# Editing an antibody Fv against the STAS domain of osmosensory protein A

One arginine on this target had unusually mixed company: the starting antibody met it with a salt bridge, a backbone hydrogen bond and an arginine of its own. The target was the STAS domain of osmosensory protein A from Mycobacterium tuberculosis. All structures here were predicted, and the binding outcomes were computed from them rather than measured.

Target sequence: AQIRAYLHHLATVVTIRGEIDAANVEQISEHVRRFSLGTNPMVLDLSELSHFSGAGISLLCILDEDCRAAGVQWALVASPAVVEQLGGRCDQGEHESMFPMARSVHKALHDL

Starting Fv: VH: EVTLKESGPALVKPTQTLTLTCTFSGFSLSTPYEEVGWIRQPPGKALEWLANINWNDNKYYNPSLKNRLTISKDTSKNQVVLTMTNMDPVDTATYYCARVPPFTIGVWGQGTMVTVSS VL: DIQMTQSPSSLSASVGDRVTITCLASEDIELLLAWYQQKPGKAPKLLIYAAFALRSGVPSRFSGSGSGTDYTLTISSLQPEDFATYYCQQKHPGIMTFGGGTKVEIK

The two are predicted to dock like this:
């Protein structure tokens, strides 16, 4: 997986390309957590992932907890593959996202 | 700083209904993706989850206790209320409320001891 | 309904010992496991989430590992403040379950 981060309008945008699965999610999480040490809002951009397994939800859990603990807002930009995996772990029948989601990085930055 | 505090009776007689109130600060159940839950612990025993209520008023109950539990919220007061019917001495426990992210329990109240005896 | 089996139920150890606690889930929980520490008379505290992620402020002597159904909490060098009861926990779907706890006592 390739991880890139940049600052835009005082928000940190972290983009991940390639694959996220059980074999690499811990290493990816360690890198992503370095960017959540600040006070800036965060956008996790997963829109260009080629693969996302159910183990990848652990990365979202980590970022959500870190942001809650720091009082920092964040947003997830998801591909259809990410949305499908979240649907398999949703509370029954509600169809609501467990994490704050945006349709694009641009929309996430506007809403933050 | 996020804090939660439980309040309610310290002593309840068998068959009575227990009502516990969680008053919290540092977050609101009007904010999307927020959730508050209740967990209990009998003296010297393991933790047992009871119920959760989220920002969207979805409610989740421990299946073994579902017929005895009711959870509700008053978002304007930052309060969550748990009601448990038909109390029995085996329900003697410390009752905790907590801020509950999707898969964890991030912040716990200090707990309140409830004794059920004749 | 996912069952969490935690072992051992208790252990005695000395300051400086390496301590290992295990948690077995009845089905694959895909790293969505949390570890809590509880001292007598106190509420539990979250130590580790997502099986391996340390919460801010948790000492680095704590670590979590595992995958699938098998998960482990390790304390690399036990300190006096680590004598406590430890719990694992998962949530699926909408139902939380805890392990039975592991009491770590001074020897």
């Amino acid at each position: 997986a390739q991880i890139r981060a940049y600052l835009h309008h005082l928000a940190t945008v972290v983009t991940i390309r390639g694959e996220i699965d059980a074999a690499n999610v811990e290493q990816i999480s360690e890198h992503v957590r370095r960017f959540s040490l600040g006070t800036n809002p965060m956008v996790l951009d997963l829109s260009e992932l080629s693969h996302f397994s159910g183990a990848g939800i652990s990365l979202l859990c980590i970022l959500d907890e870190d942001c809650r603990a720091a009082g920092v807002q964040w947003a997830l930009v998801a591909s259809p593959a990410v949305v499908e995996q979240l649907g398999g772990r949703c509370d029954q029948g509600e169809h609501e996202s467990m994490f704050p989601m945006a349709r694009s990085v641009h929309k996430a930055l506007h809403d933050l | 700083e996020v804090t939660l505090k439980e309040s309610g009776p310290a002593l309840v007689k068998p068959t009575q209904t227990l009502t516990l109130t969680c008053t919290f600060s540092g977050f609101s159940l009007s904010t999307p993706y927020e959730e508050v839950g209740w967990i209990r612990q009998p003296p010297g025993k393991a933790l047992e989850w009871l119920a959760n209520i989220n920002w969207n008023d979805n409610k989740y109950y421990n299946p073994s206790l579902k017929n005895r539990l009711t959870i509700s919220k008053d978002t304007s007061k930052n309060q969550v209320v748990l009601t448990m019917t038909n109390m029995d001495p085996v329900d003697t426990a410390t009752y905790y409320c907590a801020r509950v992210p999707p898969f964890t329990i991030g912040v716990w109240g200090q707990g309140t001891m409830v004794t059920v005896s004749s | 309904d996912i069952q969490m089996t935690q072992s051992p139920s208790s252990l005695s150890a000395s300051v400086g010992d390496r301590v290992t606690i295990t948690c077995l889930a009845s089905e694959d929980i895909e790293l969505l496991l949390a570890w809590y520490q509880q001292k007598p008379g106190k509420a539990p505290k979250l130590l580790i989430y997502a099986a391996f992620a340390l919460r801010s402020g948790v000492p680095s002597r704590f670590s979590g590992s595992g995958s699938g159904t098998d998960y482990t909490l390790t304390i690399s060098s036990l300190q006096p403040e680590d004598f406590a009861t430890y719990y694992c926990q998962q949530k699926h779907p909408g139902i939380m379950t805890f392990g039975g706890g592991t009491k770590v006592e001074i020897k």

Numbering runs sequentially along each chain, with no antibody scheme. Binder residues are marked heavy or light.

At the start, the heavy chain covered that arginine, target R68, and the loop around target M98 and F99. The light chain lay along the helix bearing target I57, I62 and E65 and reached target R89. Each mutant was made from the best design so far, called the reference, and compared with it.

## Heavy R to Q at position 99; light A to W at 53 and L to W at 54

This mutant was predicted to bind far more weakly. Heavy R99 had sat near target R68, light A53 had touched target I62, and light L54 had made a backbone hydrogen bond with target R33. Two tryptophans may have crowded CDR-L2, but the model was too uncertain to assign new contacts.

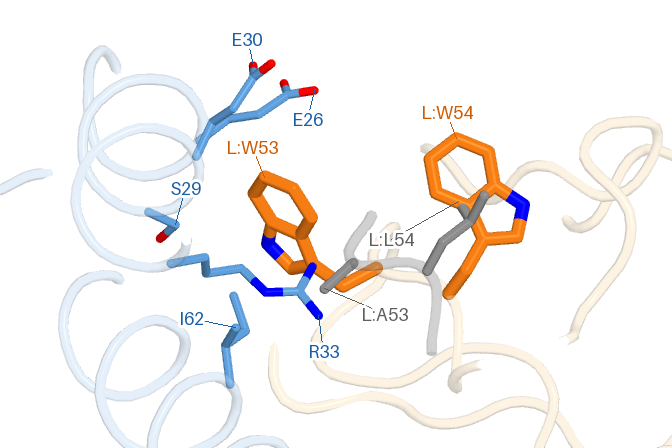
Light A to W at position 53 and L to W at 54 near target R33 and I62, with old side chains gray, new ones orange and target residues blue. These views use one predicted model apiece and draw its polar contacts as dashes; the text counts only contacts that most of the models share.

## Heavy W to K at position 55

Predicted binding hardly changed, and the edit was dropped. Neither side chain held a consistent target contact from this CDR-H2 position, which probably explained the tolerance.

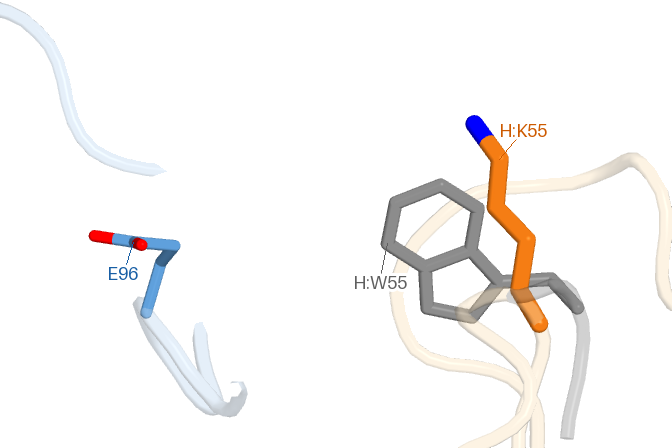
Heavy W to K at position 55, with target E96.

## Heavy P to L at position 101; light P to D at 93 and G to H at 94

These edits were expected to neither help nor hurt. Heavy L101 rested against target R68, as proline had. In CDR-L3, light D93 and H94 gained hydrogen bonds to the backbones of target R89 and C90, respectively. Light D93 also approached target D91, so repulsion may have offset those gains.

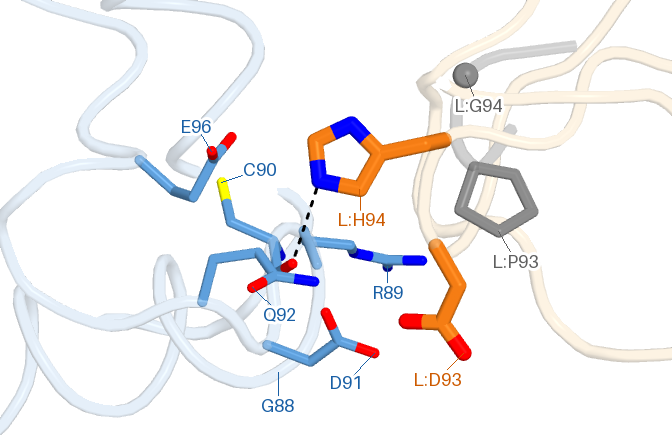
Light P to D at position 93 and G to H at 94, with target R89, C90 and D91.

## Heavy R to E at position 99; light Y to N at 49 and A to W at 53

The combination was predicted to destabilize the complex greatly. Heavy E99 formed a salt bridge with target R68, and light W53 spread across more surface. However, framework residue light Y49 had hydrogen-bonded to target R33 and D66 and covered target I62 and E65, whereas asparagine bonded only to the backbone of target C61. Losing that ring was a plausible cost, though it was not isolated.

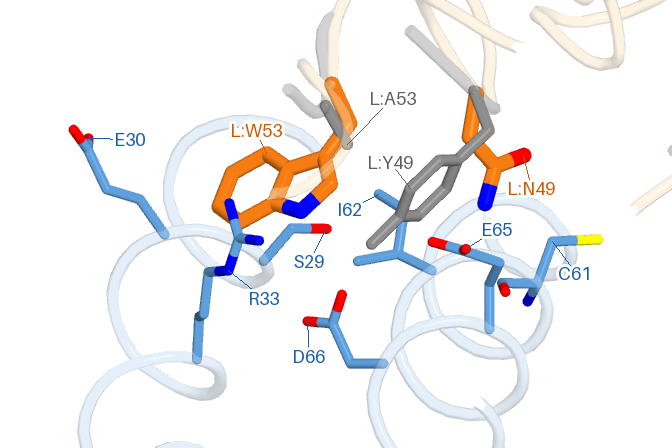
Light Y to N at position 49 and A to W at 53, with target R33, C61 and I62.

## Heavy P to Y at position 102; light Y to R at 49 and F to R at 52

Much weaker binding was predicted, with no reliable placement of the antibody. Heavy P102 had nestled against target M98 and F99, and both light-chain rings had touched target I62. Arginines probably suited that nonpolar side chain poorly.

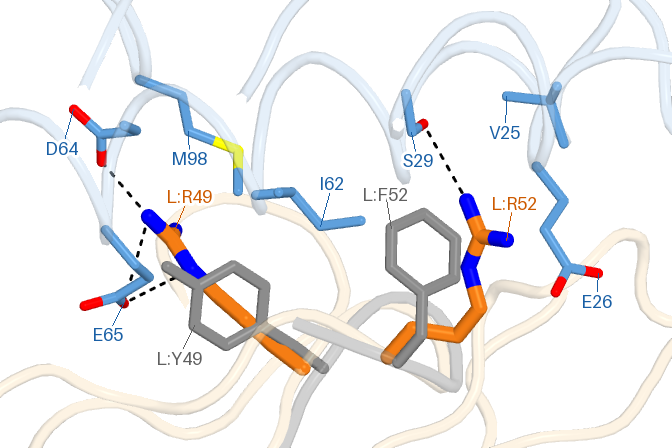
Light Y to R at position 49 and F to R at 52 near target E26, I62 and E65, with the old binder overlaid on the new pose.

## Light E to Q at position 30

This edit was expected to help slightly, and the mutant became the reference. The CDR-L1 glutamine stayed against target G54 and added a hydrogen bond to target R89, the likely source of the gain. Despite its complementary charge, glutamate had not engaged that arginine here.

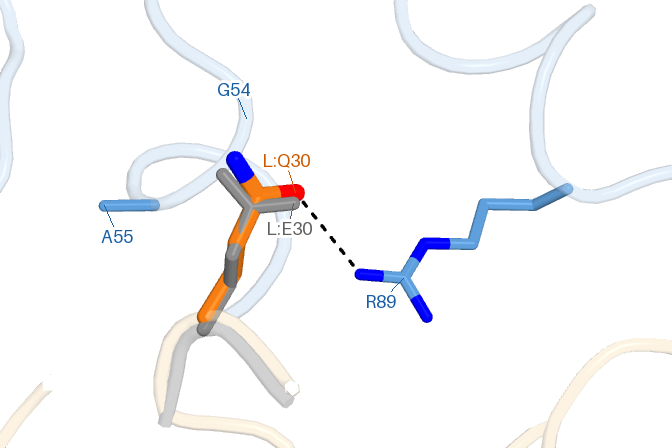
Light E to Q at position 30, with target G54, A55 and R89.

## Light L to Q at position 32

This single edit was predicted to destabilize the complex severely. Leucine had fitted against target I57, S58 and R89, while glutamine offered only a hydrogen bond to target R89. Light L31 and H92 lost packing too. A polar bond apparently could not replace the hydrophobic fit.

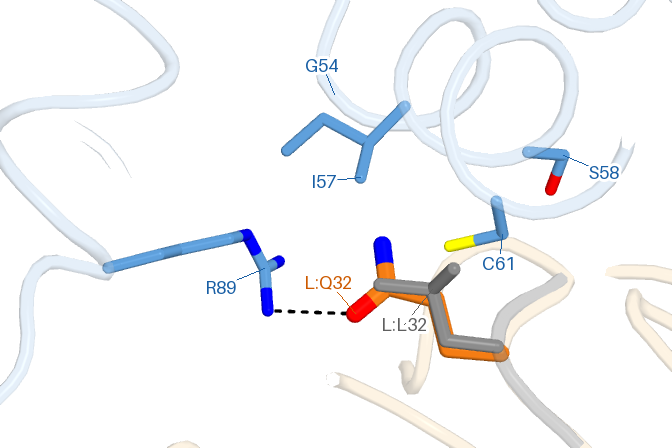
Light L to Q at position 32, with target I57, S58 and R89.

## Heavy W to Y at position 55 and N to D at 58; light Q to S at 30

The mutant was predicted to bind more weakly. Heavy Y55 kept a hydrogen bond to target E96 without tryptophan's packing. Heavy D58 gave up a bond to target E94 and put negative charge near target E96. The short light S30 lost the bond to target R89. Any of these could have contributed.

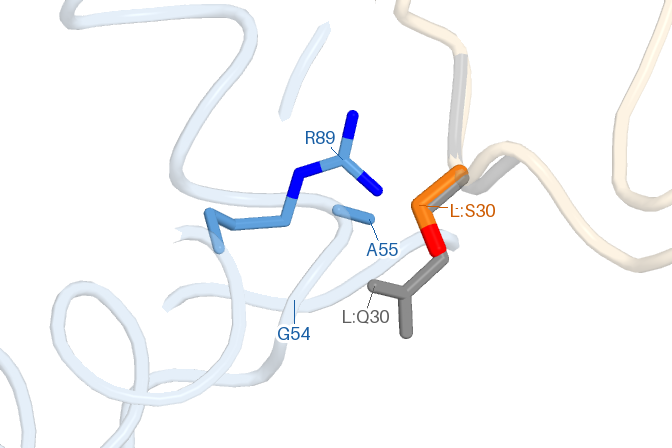
Light Q to S at position 30, with target G54, A55 and R89.

## Heavy T to S at position 104; light Q to E at 30 and P to R at 93

Together these were expected to hurt slightly. Heavy position 104 had little contact before or after. Light R93 gained hydrogen bonds to the backbone of target G88, R89 and C90, but light E30 lost glutamine's bond to target R89, consistent with the earlier small preference for glutamine.

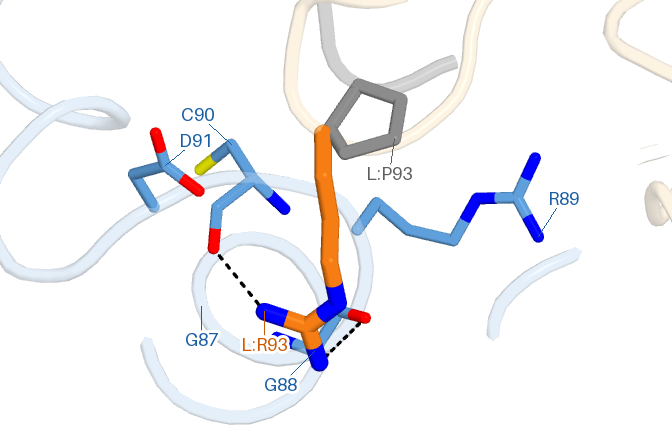
Light P to R at position 93, with target G88, R89 and C90.

## Heavy Y to I at position 33; light F to K at 52

Predicted binding fell sharply. In CDR-H1, isoleucine still touched the loop around target F99 but lost target P100 and the backbone hydrogen bond with target R68. Light K52 traded packing against target V25, E26, S29 and I62 for a salt bridge to target E26. Either aromatic loss might have been responsible.

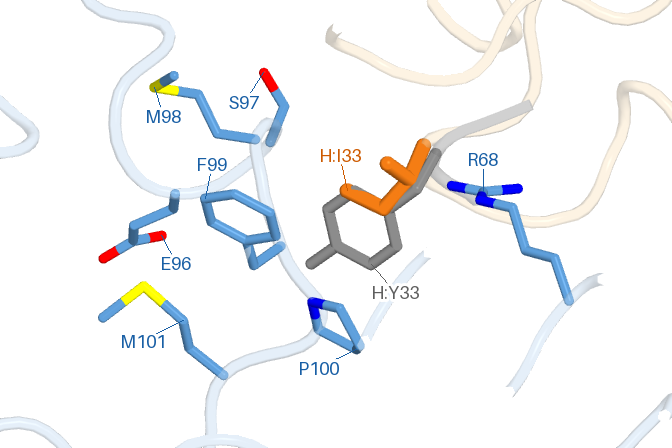
Heavy Y to I at position 33, with target R68, F99 and P100.

## Heavy E to N at position 35; light Q to D at 30 and M to W at 96

This mutant was predicted to bind more tightly, and all three edits entered the reference. Light D30 packed against target R89 and replaced glutamine's hydrogen bond with a salt bridge. That was the most visible explanation, but heavy N35 and light W96, which like their predecessors made no lasting target contact, may have acted indirectly.

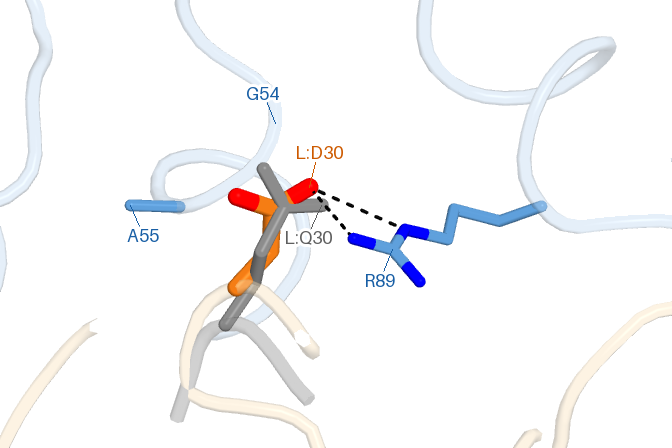
Light Q to D at position 30, with target G54, A55 and R89.

## Light P to F at position 93

Phenylalanine was expected to hurt. It retained proline's contacts with target R89 and C90, reached target G88 and added a main-chain hydrogen bond with target R89. Some heavy-chain contacts disappeared, but the local ones did not explain the decline.

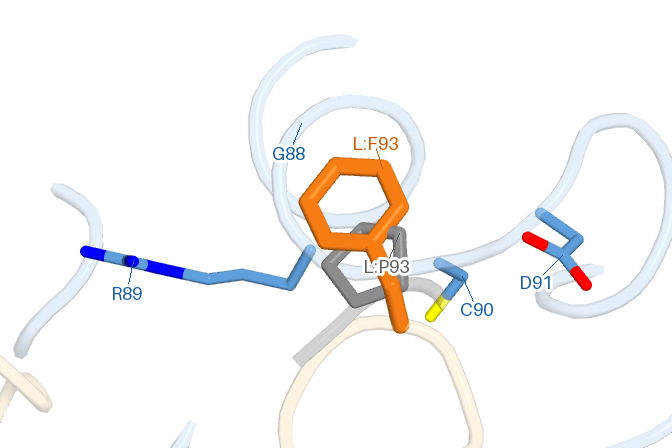
Light P to F at position 93, with target G88, R89 and C90.

## Light P to R at position 93

Arginine alone left predicted stability about the same and was not kept. It hydrogen-bonded to the backbone of target G88 and R89, while the heavy chain lost contacts with target S97 and D91, possibly an even trade.

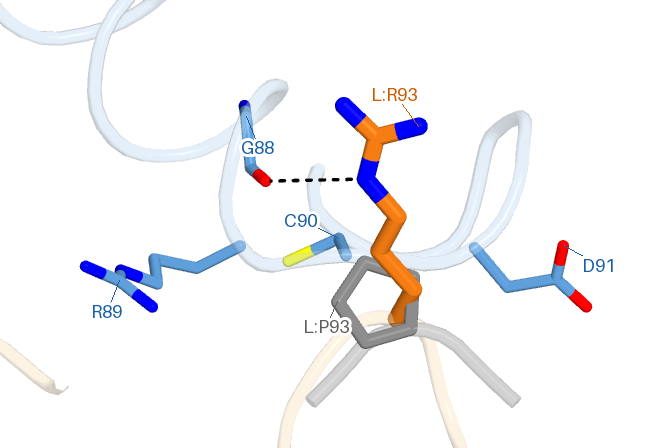
Light P to R at position 93, with target G88 through D91.

## Heavy W to T at position 55

No real change in binding was predicted, so the reference stood. Tryptophan had leaned on target S97 and bonded to its backbone, while threonine made no persistent contact. Those interactions appeared dispensable.

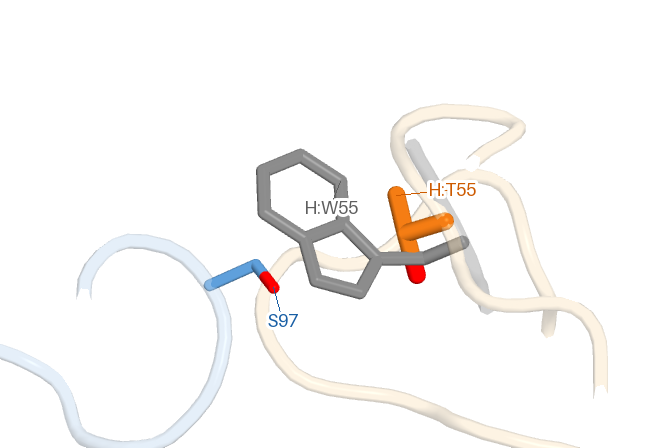
Heavy W to T at position 55, with target S97.

## Heavy P to L at position 101; light P to R at 93

The pair was predicted to stabilize the complex, and both edits were carried forward. In CDR-H3, heavy L101 kept contact with target R68 and extended to target E65. Light R93 exchanged proline's packing for a main-chain hydrogen bond with target R89. Since arginine alone had been neutral, leucine seemed necessary for the gain, although it had brought none in an earlier combination.

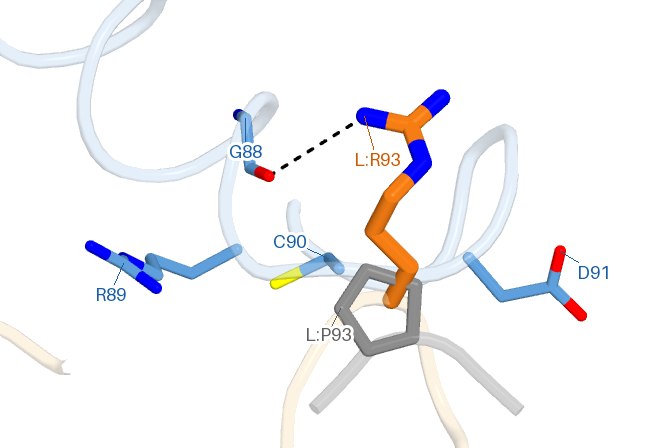
Light P to R at position 93, with target G88, R89 and C90.

## Light D to E at position 30 and R to D at 93

Predicted binding stayed level, and neither edit was kept. This time light E30 made the salt bridge to target R89. Light D93 preserved the main-chain bond to that residue despite the charge reversal, suggesting that its charge mattered little.

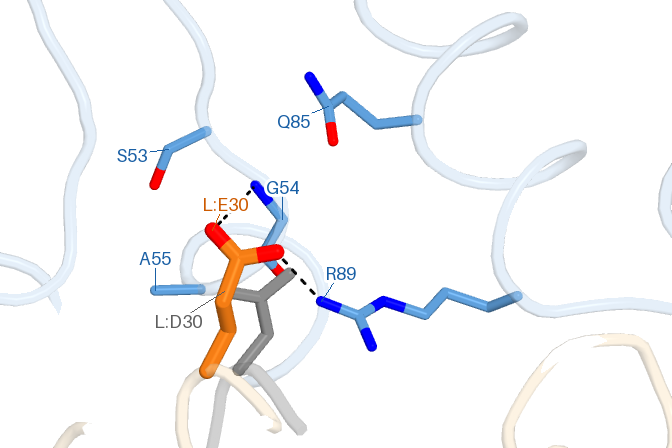
Light D to E at position 30, with target G54, A55 and R89.

## Light D to G at position 30, H to R at 92 and R to G at 93

These edits were predicted to destabilize the complex. Light G30 lost the salt bridge to target R89, and light R92 replaced a hydrogen bond to it with a nearby positive charge. Light G93 kept the main-chain bond, so poorer charge pairing seemed the likelier cause.

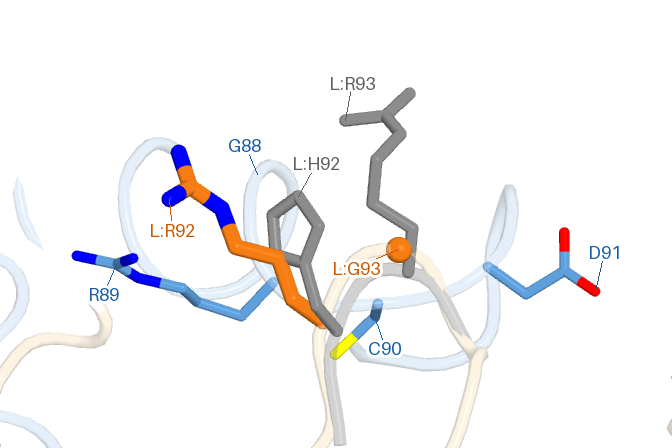
Light H to R at position 92 and R to G at 93, with target R89 and C90.

## Heavy R to Y at position 99 and P to L at 102; light D to Y at 28

The mutant was predicted to bind about as tightly as the reference, which stayed. Heavy Y99 replaced the like-charge pairing at target R68 with a hydrogen bond, heavy L102 added target C61 and D64 to its contacts, and light Y28 kept a backbone bond with target R89. The contacts did not reveal why no gain followed.

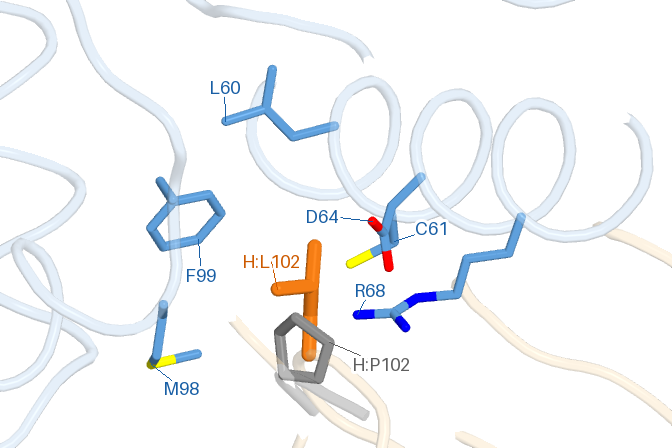
Heavy P to L at position 102, with target C61, D64, M98 and F99.

## The resulting design and what the target favored

The best design carried heavy E to N at position 35 and P to L at 101, plus light E to D at 30, P to R at 93 and M to W at 96. It was predicted to bind far more tightly than the start, with a confidently modelled interface.

Final Fv: VH: EVTLKESGPALVKPTQTLTLTCTFSGFSLSTPYENVGWIRQPPGKALEWLANINWNDNKYYNPSLKNRLTISKDTSKNQVVLTMTNMDPVDTATYYCARVLPFTIGVWGQGTMVTVSS VL: DIQMTQSPSSLSASVGDRVTITCLASEDIDLLLAWYQQKPGKAPKLLIYAAFALRSGVPSRFSGSGSGTDYTLTISSLQPEDFATYYCQQKHRGIWTFGGGTKVEIK

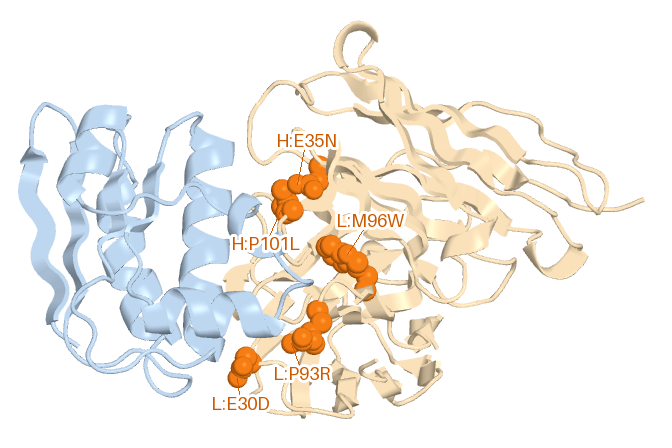
The whole final complex, with the target pale blue, the binder pale orange and side chains that differ from the start as orange spheres.

The predictions favored surrounding target R89 with complementary partners: an acid at light 30 placed to form a salt bridge, a hydrogen bond from light H92, and backbone bonds from light 28 and 93. Leucine at heavy 101, alongside light R93, was favored against target E65 and R68, which also held salt bridges to light R55 and heavy E34, respectively.

They also favored keeping the nonpolar contacts, most clearly light L32 against target I57, a residue also touched by the unedited heavy F103. Every mutant lacking the ring of heavy Y33, light Y49 or light F52 was predicted to bind far more weakly, although each carried other edits. Heavy 55 was permissive.

The models argued against glutamine at light 32 and phenylalanine at light 93, and more tentatively against serine or glycine at light 30 and new like charges beside target R89 or E96. Added polar bonds did not rescue predicted binding when leucine or aromatic packing at those key positions was given up.